Shaping a nanobody against a response regulator receiver protein

A loop tyrosine marks this site on the target, a response regulator receiver protein from Thermodesulfobacteriota. Two arginines lie to one side of it, and a glutamate-rich helix to the other. The binder is a nanobody, and both chains are numbered sequentially, without an antibody numbering scheme. All structures and binding effects here are computed, not measured.

Target: MTIHVLLVDDEVDFVQTLAERLRIRGMTVDTAHDGEHALQIVNDCGASVMVLDLRLPGMDGLEVLRHVRKQCPRMQVIMLTGHGGRKDEDSARVIGAYEYLNKPVDISQLSEVIAAAAEEAALQGAE

Starting binder: QVQLVESGGGLVQAGGSLRLSCAASGFTGGIIWVYWYRQAPGKEREWVAAIAYRSSYTRYADSVKGRFTISRDNAKNTVYLQMNSLKPEDTAVYYCNVYQRRRGELARNYWGQGTQVTVSA

Computed backbone of the complex, before any changes:
């Protein structure tokens, strides 16, 4: 099974580096640098996992998360942010994020959480 | 209806072991994660370990990695925390937390009452 990941983060160099590392690990990776572009890609519900930065230009990452939970409920969203606010984590979990991680993150750890999220997406798709 | 009951805490000497249990009842599916947290006197509650309910994935805080092991028995709706090589710094109230997410509902976190672990020098 090929894991399809959508990375959403406004830091272009970070996203490109992370996407390449995940592709080397066998994943299919799409990227978006703002919330509106992310939601356009999400419309077909093709990704199994989204890795989503909390802070995006013009749109709160929590707003993206709310949209995904409504439109593509099987897609698992992992929050990945440089800010470690407890209130943001609590909000993300209530909305239904799969997990909440702080930057910096080890690529091996992130890959494992993505794989767990993809497994959950597949299980929810089956029933 | 939903209940989380932690047990297995107590007083133990440094270097010793304890096994905590978190028994969950009243859940009708949708458990995504089970976590252990702890709170030492005068400190904020901190995350200790996580287990994905429907996969083999586990994750540990750096302070306990290699010493603590989280496991589960889904047939009994029970999650365990095996704590080895205990240190006085591990003294805290340990809490079980269940992250439940069901289709069409807001996600919910459920917390147990906690179980005291005291590690003497």
């Amino acid at each position: 099974m090929t894991i399809h990941v959508l990375l959403v983060d406004d830091e272009v160099d970070f996203v490109q580096t992370l996407a390449e590392r995940l592709r080397i690990r066998g994943m299919t990776v799409d990227t978006a640098h703002d919330g509106e572009h992310a939601l356009q890609i999400v419309n077909d519900c093709g990704a199994s996992v989204m890795v989503l930065d909390l802070r995006l230009p013009g749109m709160d990452g929590l707003e993206v998360l709310r949209h995904v939970r409504k439109q593509c409920p099987r897609m698992q969203v992992i929050m990945l942010t440089g800010h470690g606010g407890r209130k943001d984590e609590d909000s993300a979990r209530v909305i239904g994020a799969y997990e909440y991680l702080n930057k910096p993150v080890d690529i091996s750890q992130l890959s494992e959480v993505i794989a767990a999220a993809a497994e959950e997406a597949a299980l929810q798709g089956a029933e | 209806q939903v209940q989380l009951v932690e047990s297995g805490g107590g007083l133990v000497q440094a270097g010793g072991s304890l096994r905590l249990s978190c028994a969950a009842s009243g859940f009708t599916g949708g458990i995504i994660w089970v976590y252990w947290y702890r709170q030492a006197p005068g400190k904020e509650r901190e995350w200790v370990a996580a287990i994905a309910y429907r996969s083999s994935y586990t994750r540990y805080a750096d302070s306990v990695k290699g010493r603590f092991t989280i496991s589960r028995d889904n047939a009994k709706n029970t999650v365990y925390l095996q704590m080895n090589s205990l240190k006085p710094e591990d003294t805290a109230v340990y809490y079980c937390n269940v992250y439940q997410r069901r289709r069409g509902e807001l996600a919910r976190n459920y917390w147990g009452q906690g179980t005291q672990v005291t590690v003497s020098a």

At the start, the binder's CDR1 loop rests on that tyrosine, Y98, while CDR2 covers the target's E112 to L123 and CDR3 meets its R69 and R93 to A97. Each design changes the parent, meaning the best binder so far.

Do R54Y and A107I together impair binding to the target?

Result: Yes, predicted binding is severely impaired. In the parent, CDR2's R54 forms a salt bridge with the target's E120, and CDR3's A107 lies against target V94, hydrogen-bonded backbone to backbone. Tyrosine gives up the charge and isoleucine adds bulk, but with no reliable placement for the variant, neither can be singled out.

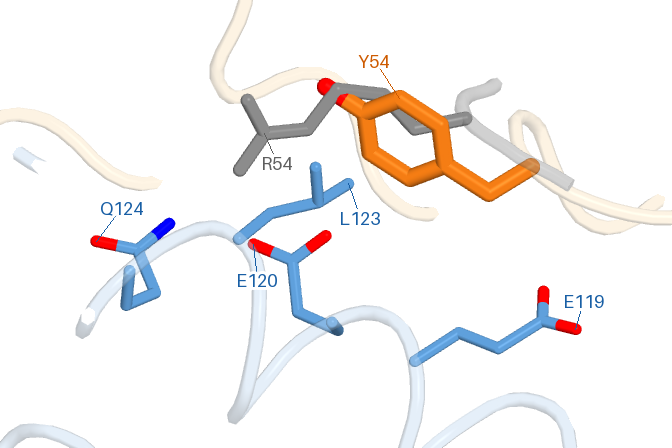
R54Y near target E119, E120, L123 and Q124, with the old side chain gray, the new one orange and target residues blue. Dashes in these pictures mark polar contacts in a single prediction; the text follows the consensus of the predictions, so the two can differ.

If you tried R102L and N109F in CDR3, what would you anticipate?

Result: A large predicted improvement. Neither original residue holds a lasting contact, nor does the new L102. F109, however, settles against the target's R93, and binder L106 now meets target V94. An aromatic ring can suit arginine's long, flat-ended side chain, though the two changes are not tested separately. This becomes the parent.

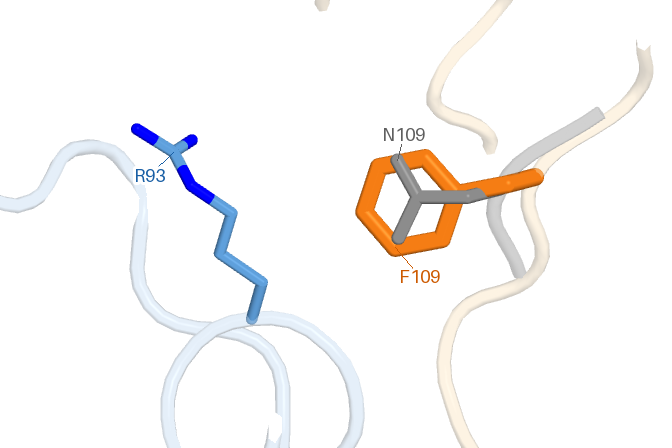
N109F beside target R93.

Would Y99Q help or hurt the interaction?

Result: Help, by prediction. The binder's Y99 hydrogen-bonds to the backbone of target R93 and A97, whereas glutamine only grazes them. Elsewhere, binder E105 gains a backbone hydrogen bond to target R69, and F109 reaches target V94. Perhaps the slimmer side chain lets CDR3 settle better. Y99Q is carried forward.

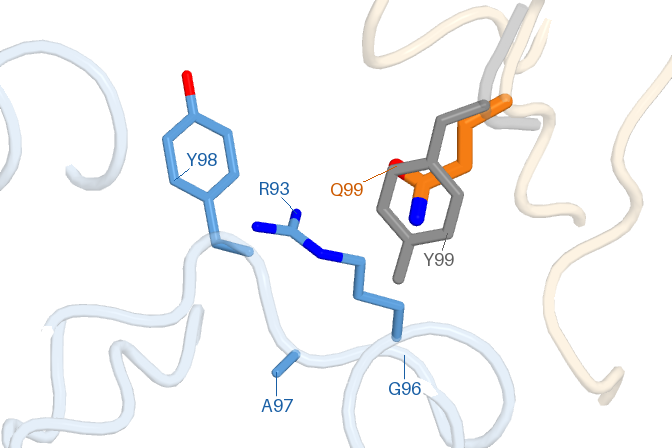
Y99Q with target R93, G96, A97 and Y98.

Is the I32V, W33F, S55G variant a weaker or stronger partner?

Result: Much weaker, the prediction suggests. In CDR1, V32 still touches the target's Y98 and E120, but F33 lacks the ring NH that lets tryptophan hydrogen-bond to the Y98 backbone. In CDR2, G55 trades contact with target A116 for a backbone hydrogen bond to E119. Any of these may contribute.

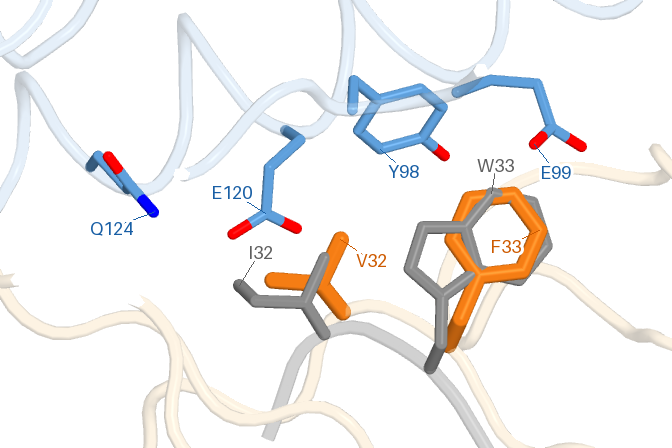
I32V and W33F with target Y98, E99, E120 and Q124.

Do R59K, R103P and R108Y together impair binding?

Result: No, they improve predicted binding. In CDR2, K59 keeps the salt bridge to target E99 without arginine's close approach to the positive target R93. In CDR3, P103 rests on target P73, which arginine only brushed, and L102 gains a backbone hydrogen bond to target R69. Position 108 stays out of steady contact. Less repulsion and a better loop fit may both help, and all three changes enter the parent.

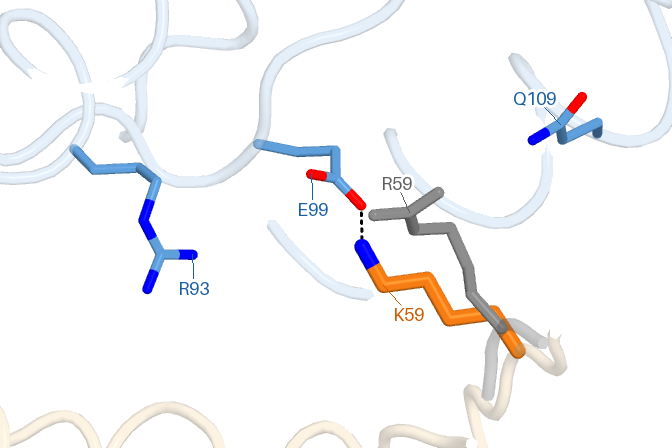
R59K with target R93, E99 and Q109.

What would you expect from E105D, A107W and F109N?

Result: A steep predicted decline, with no dependable model of the complex. These CDR3 changes shorten the residue whose backbone bonds to target R69, put a large ring where alanine meets target V94, and remove the ring on target R93. Their separate costs are unknown. The parent stays.

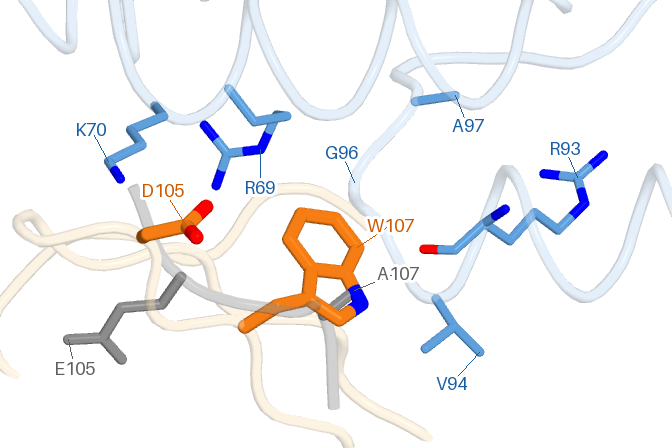
A107W and E105D with target R69, K70, R93, V94 and G96.

Would A107D help or hurt?

Result: Hurt, and badly in the prediction. Aspartate gains a salt bridge with target R69 but loses alanine's packing and backbone bond with V94. Binder L102 and P103 also let go of target R69 and P73. The new charge pair seems to pull CDR3 out of place.

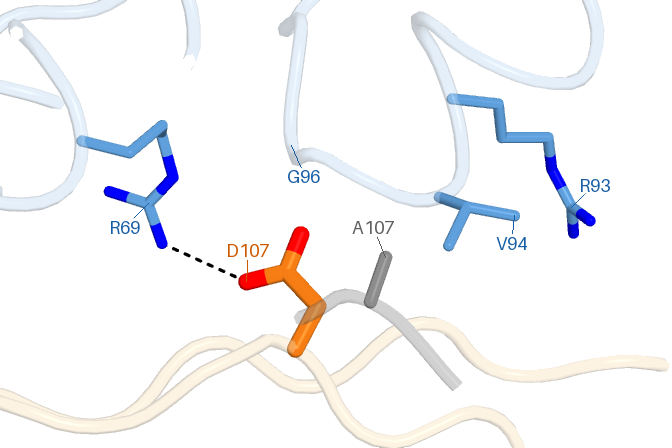
A107D with target R69, R93, V94 and G96.

Does L102Y make a weaker or stronger partner?

Result: Apparently neither, as modelled. Both residues bond to target R69 through their backbone, which may explain why the side chain matters little. Binder P103 adds contacts with target R74 and Q124, to no clear benefit. The parent keeps leucine.

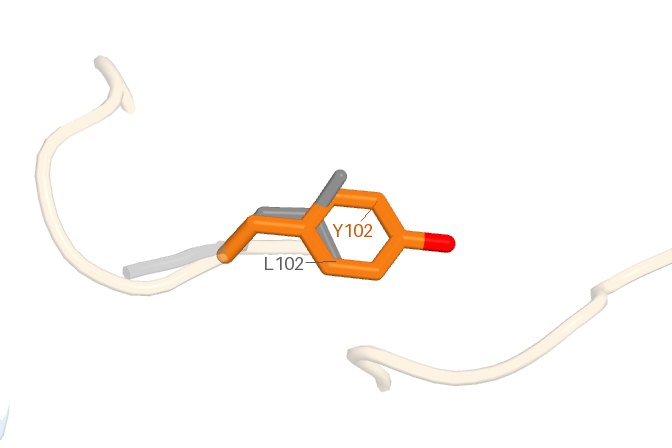
L102Y, with no target residue near enough to be drawn.

Is binding impaired by Y57D with R101Y?

Result: Yes, heavily in the prediction, and the binder finds no convincing position. CDR2's Y57 covers target E112, V113 and A116, where aspartate would offer less surface and a repelling charge. CDR3's R101 hydrogen-bonds to target Q76 and the G96 backbone, bonds tyrosine may be unable to reproduce. Either loss could be responsible.

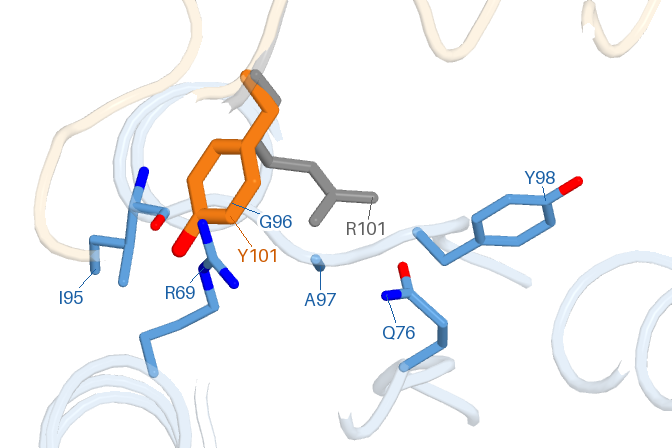
R101Y, laid onto the parent's pose, with target R69, Q76, G96 and Y98.

If you tried Y57R, G104D and F109E, what outcome would you anticipate?

Result: A sharp decline in predicted binding. The new charges look complementary, since binder Y57 lies on target E112, G104 skirts target R69, and F109 lies on target R93. Yet no trustworthy arrangement emerges. Charge matching may not repay the loss of two rings and a flexible glycine.

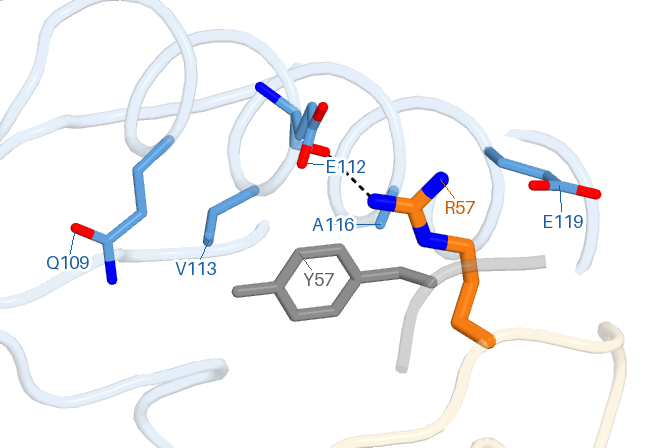
Y57R with target E112, V113, A116 and E119.

Would Q99L in the binder help or hurt?

Result: Hurt considerably, by prediction. Glutamine's light touch on target R93 and A97 disappears, and binder P103 leaves target P73. Such small contact changes explain the drop poorly. With tyrosine also behind glutamine, this position may prefer a side chain that is both polar and slim.

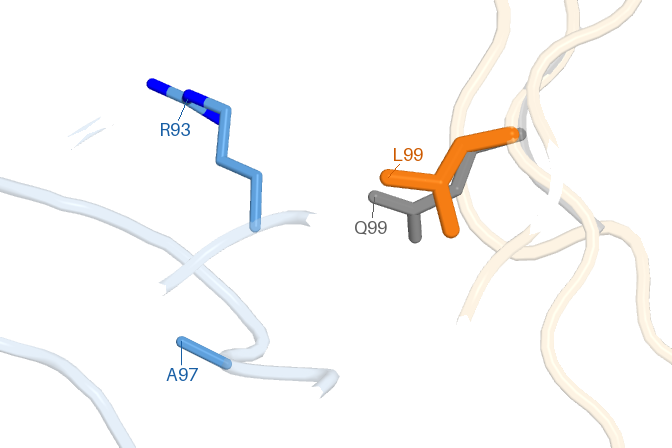
Q99L with target R93 and A97.

Is the I32V variant weaker or stronger?

Result: Weaker, according to the prediction. Valine touches the same target residues, Y98 and E120, but with one carbon fewer it probably fills the space less well. This change may therefore account for part of the earlier decline with W33F and S55G.

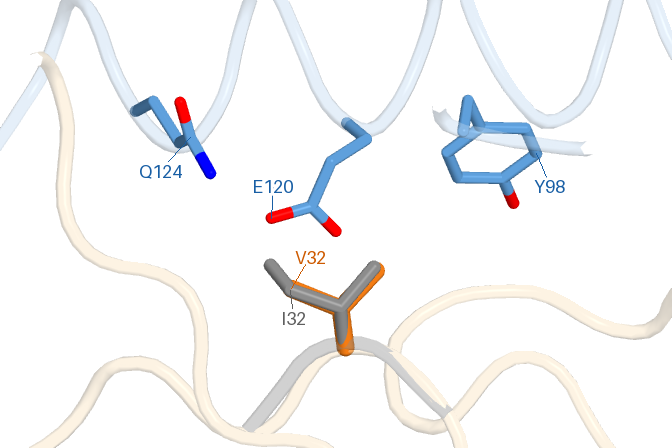
I32V with target Y98, E120 and Q124.

Does A107T impair binding?

Result: No; predicted binding is left intact. Threonine preserves the packing and backbone bond with target V94 and adds a hydrogen bond to the R93 backbone. It seems compact enough to fit, but brings no clear gain, so the parent keeps alanine.

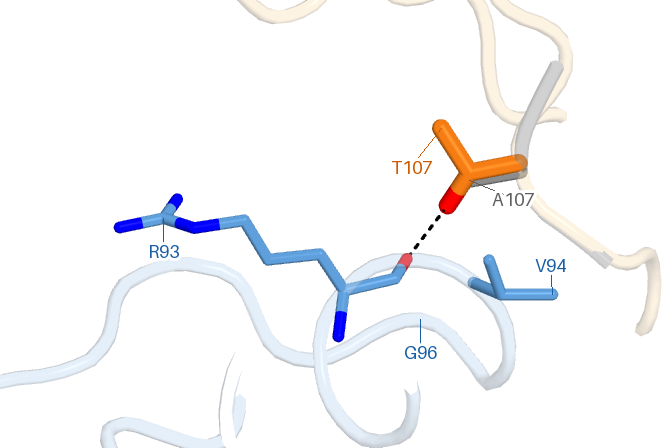
A107T with target R93, V94 and G96.

What would you anticipate from S55Y, K59Y and G104K?

Result: A large predicted decline, with the binder's placement left uncertain. Tyrosines replace the small serine against target A116 and the lysine paired with target E99, while a positive charge arrives near target R69. Crowding, a lost salt bridge and repulsion are all plausible causes.

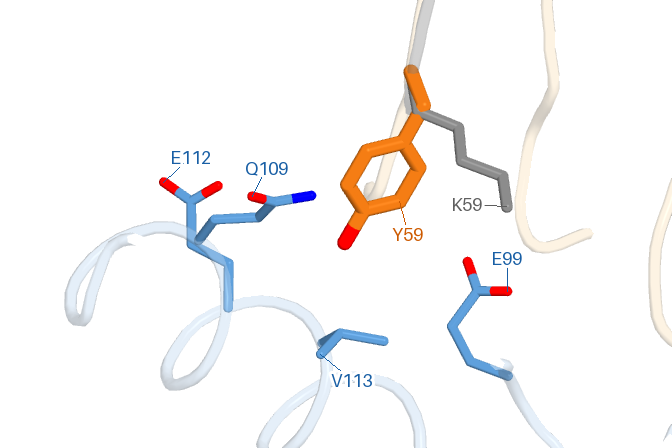
K59Y, laid onto the parent's pose, with target E99, Q109, E112 and V113.

Would W33H with A107Y help or hurt?

Result: Hurt greatly, as computed. Histidine retains tryptophan's packing and backbone bond with target Y98. Y107, however, leaves target V94 for R69, G96 and Q124, the whole binder shifts, and its R101 loses the bond to target Q76. The contacts point toward position 107, though W33H may also cost something.

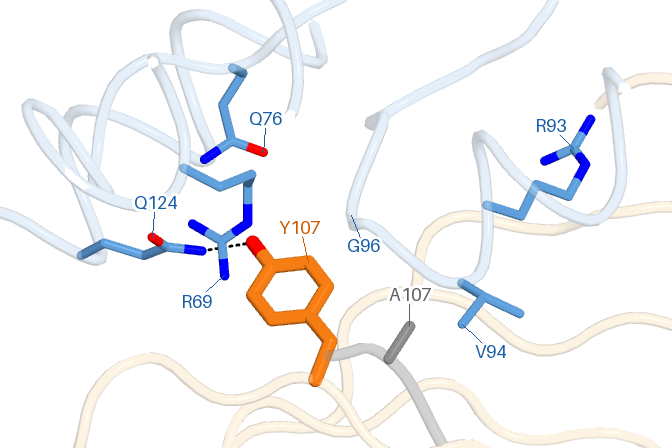
A107Y with target R69, Q76, R93, V94, G96 and Q124.

Is the A107L variant a weaker or stronger partner?

Result: Far weaker, the model suggests. Leucine lies on target G96, giving up both contacts with V94, and binder R101 loses its hydrogen bonds to target Q76 and G96. Even without a charge, a longer side chain here appears to displace the loop.

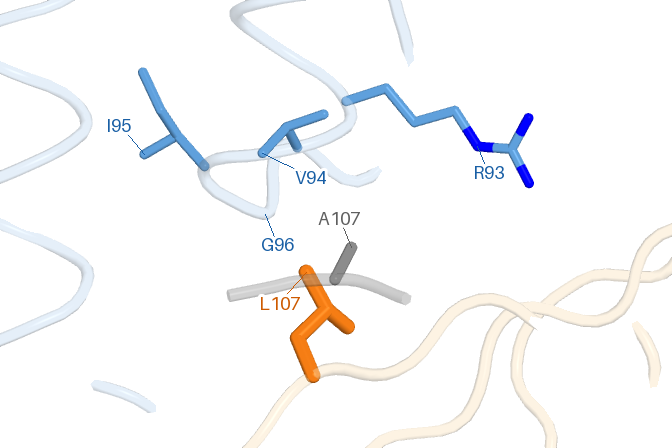
A107L with target R93, V94, I95 and G96.

The best design overall is the fifth, carrying R59K, Y99Q, R102L, R103P, R108Y and N109F. Its interface is modelled with confidence, and it is predicted to bind far better than the starting binder.

Final binder: QVQLVESGGGLVQAGGSLRLSCAASGFTGGIIWVYWYRQAPGKEREWVAAIAYRSSYTKYADSVKGRFTISRDNAKNTVYLQMNSLKPEDTAVYYCNVQQRLPGELAYFYWGQGTQVTVSA

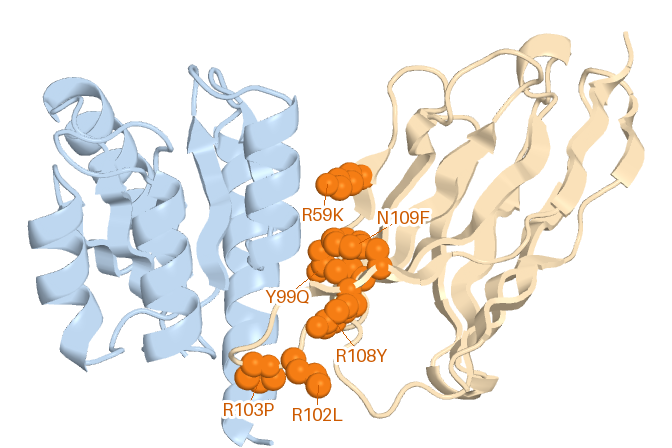
The final complex, with the target pale blue, the binder pale orange and side chains that differ from the start as orange spheres.

The predictions favor a CDR3 that sits close against the target. Single changes argue for a compact alanine or threonine at binder position 107, preserving the backbone bond to target V94, and for glutamine at binder position 99. In CDR1, they favor isoleucine over valine at 32, against target Y98 and E120.

Other preferences rest on combined changes and modelled contacts. The favored binder has W33 bonded to target Y98, positive R54 and K59 facing target E120 and E99, and the Y57 ring on the target's helix. In CDR3, R101 bonds to target Q76 and G96, P103 meets P73, and F109 covers R93.

The predictions discourage long, bulky or charged side chains at binder position 107, leucine at 99, and trading interface rings for charges. An added salt bridge appears to be worth little if it costs the loop its fit.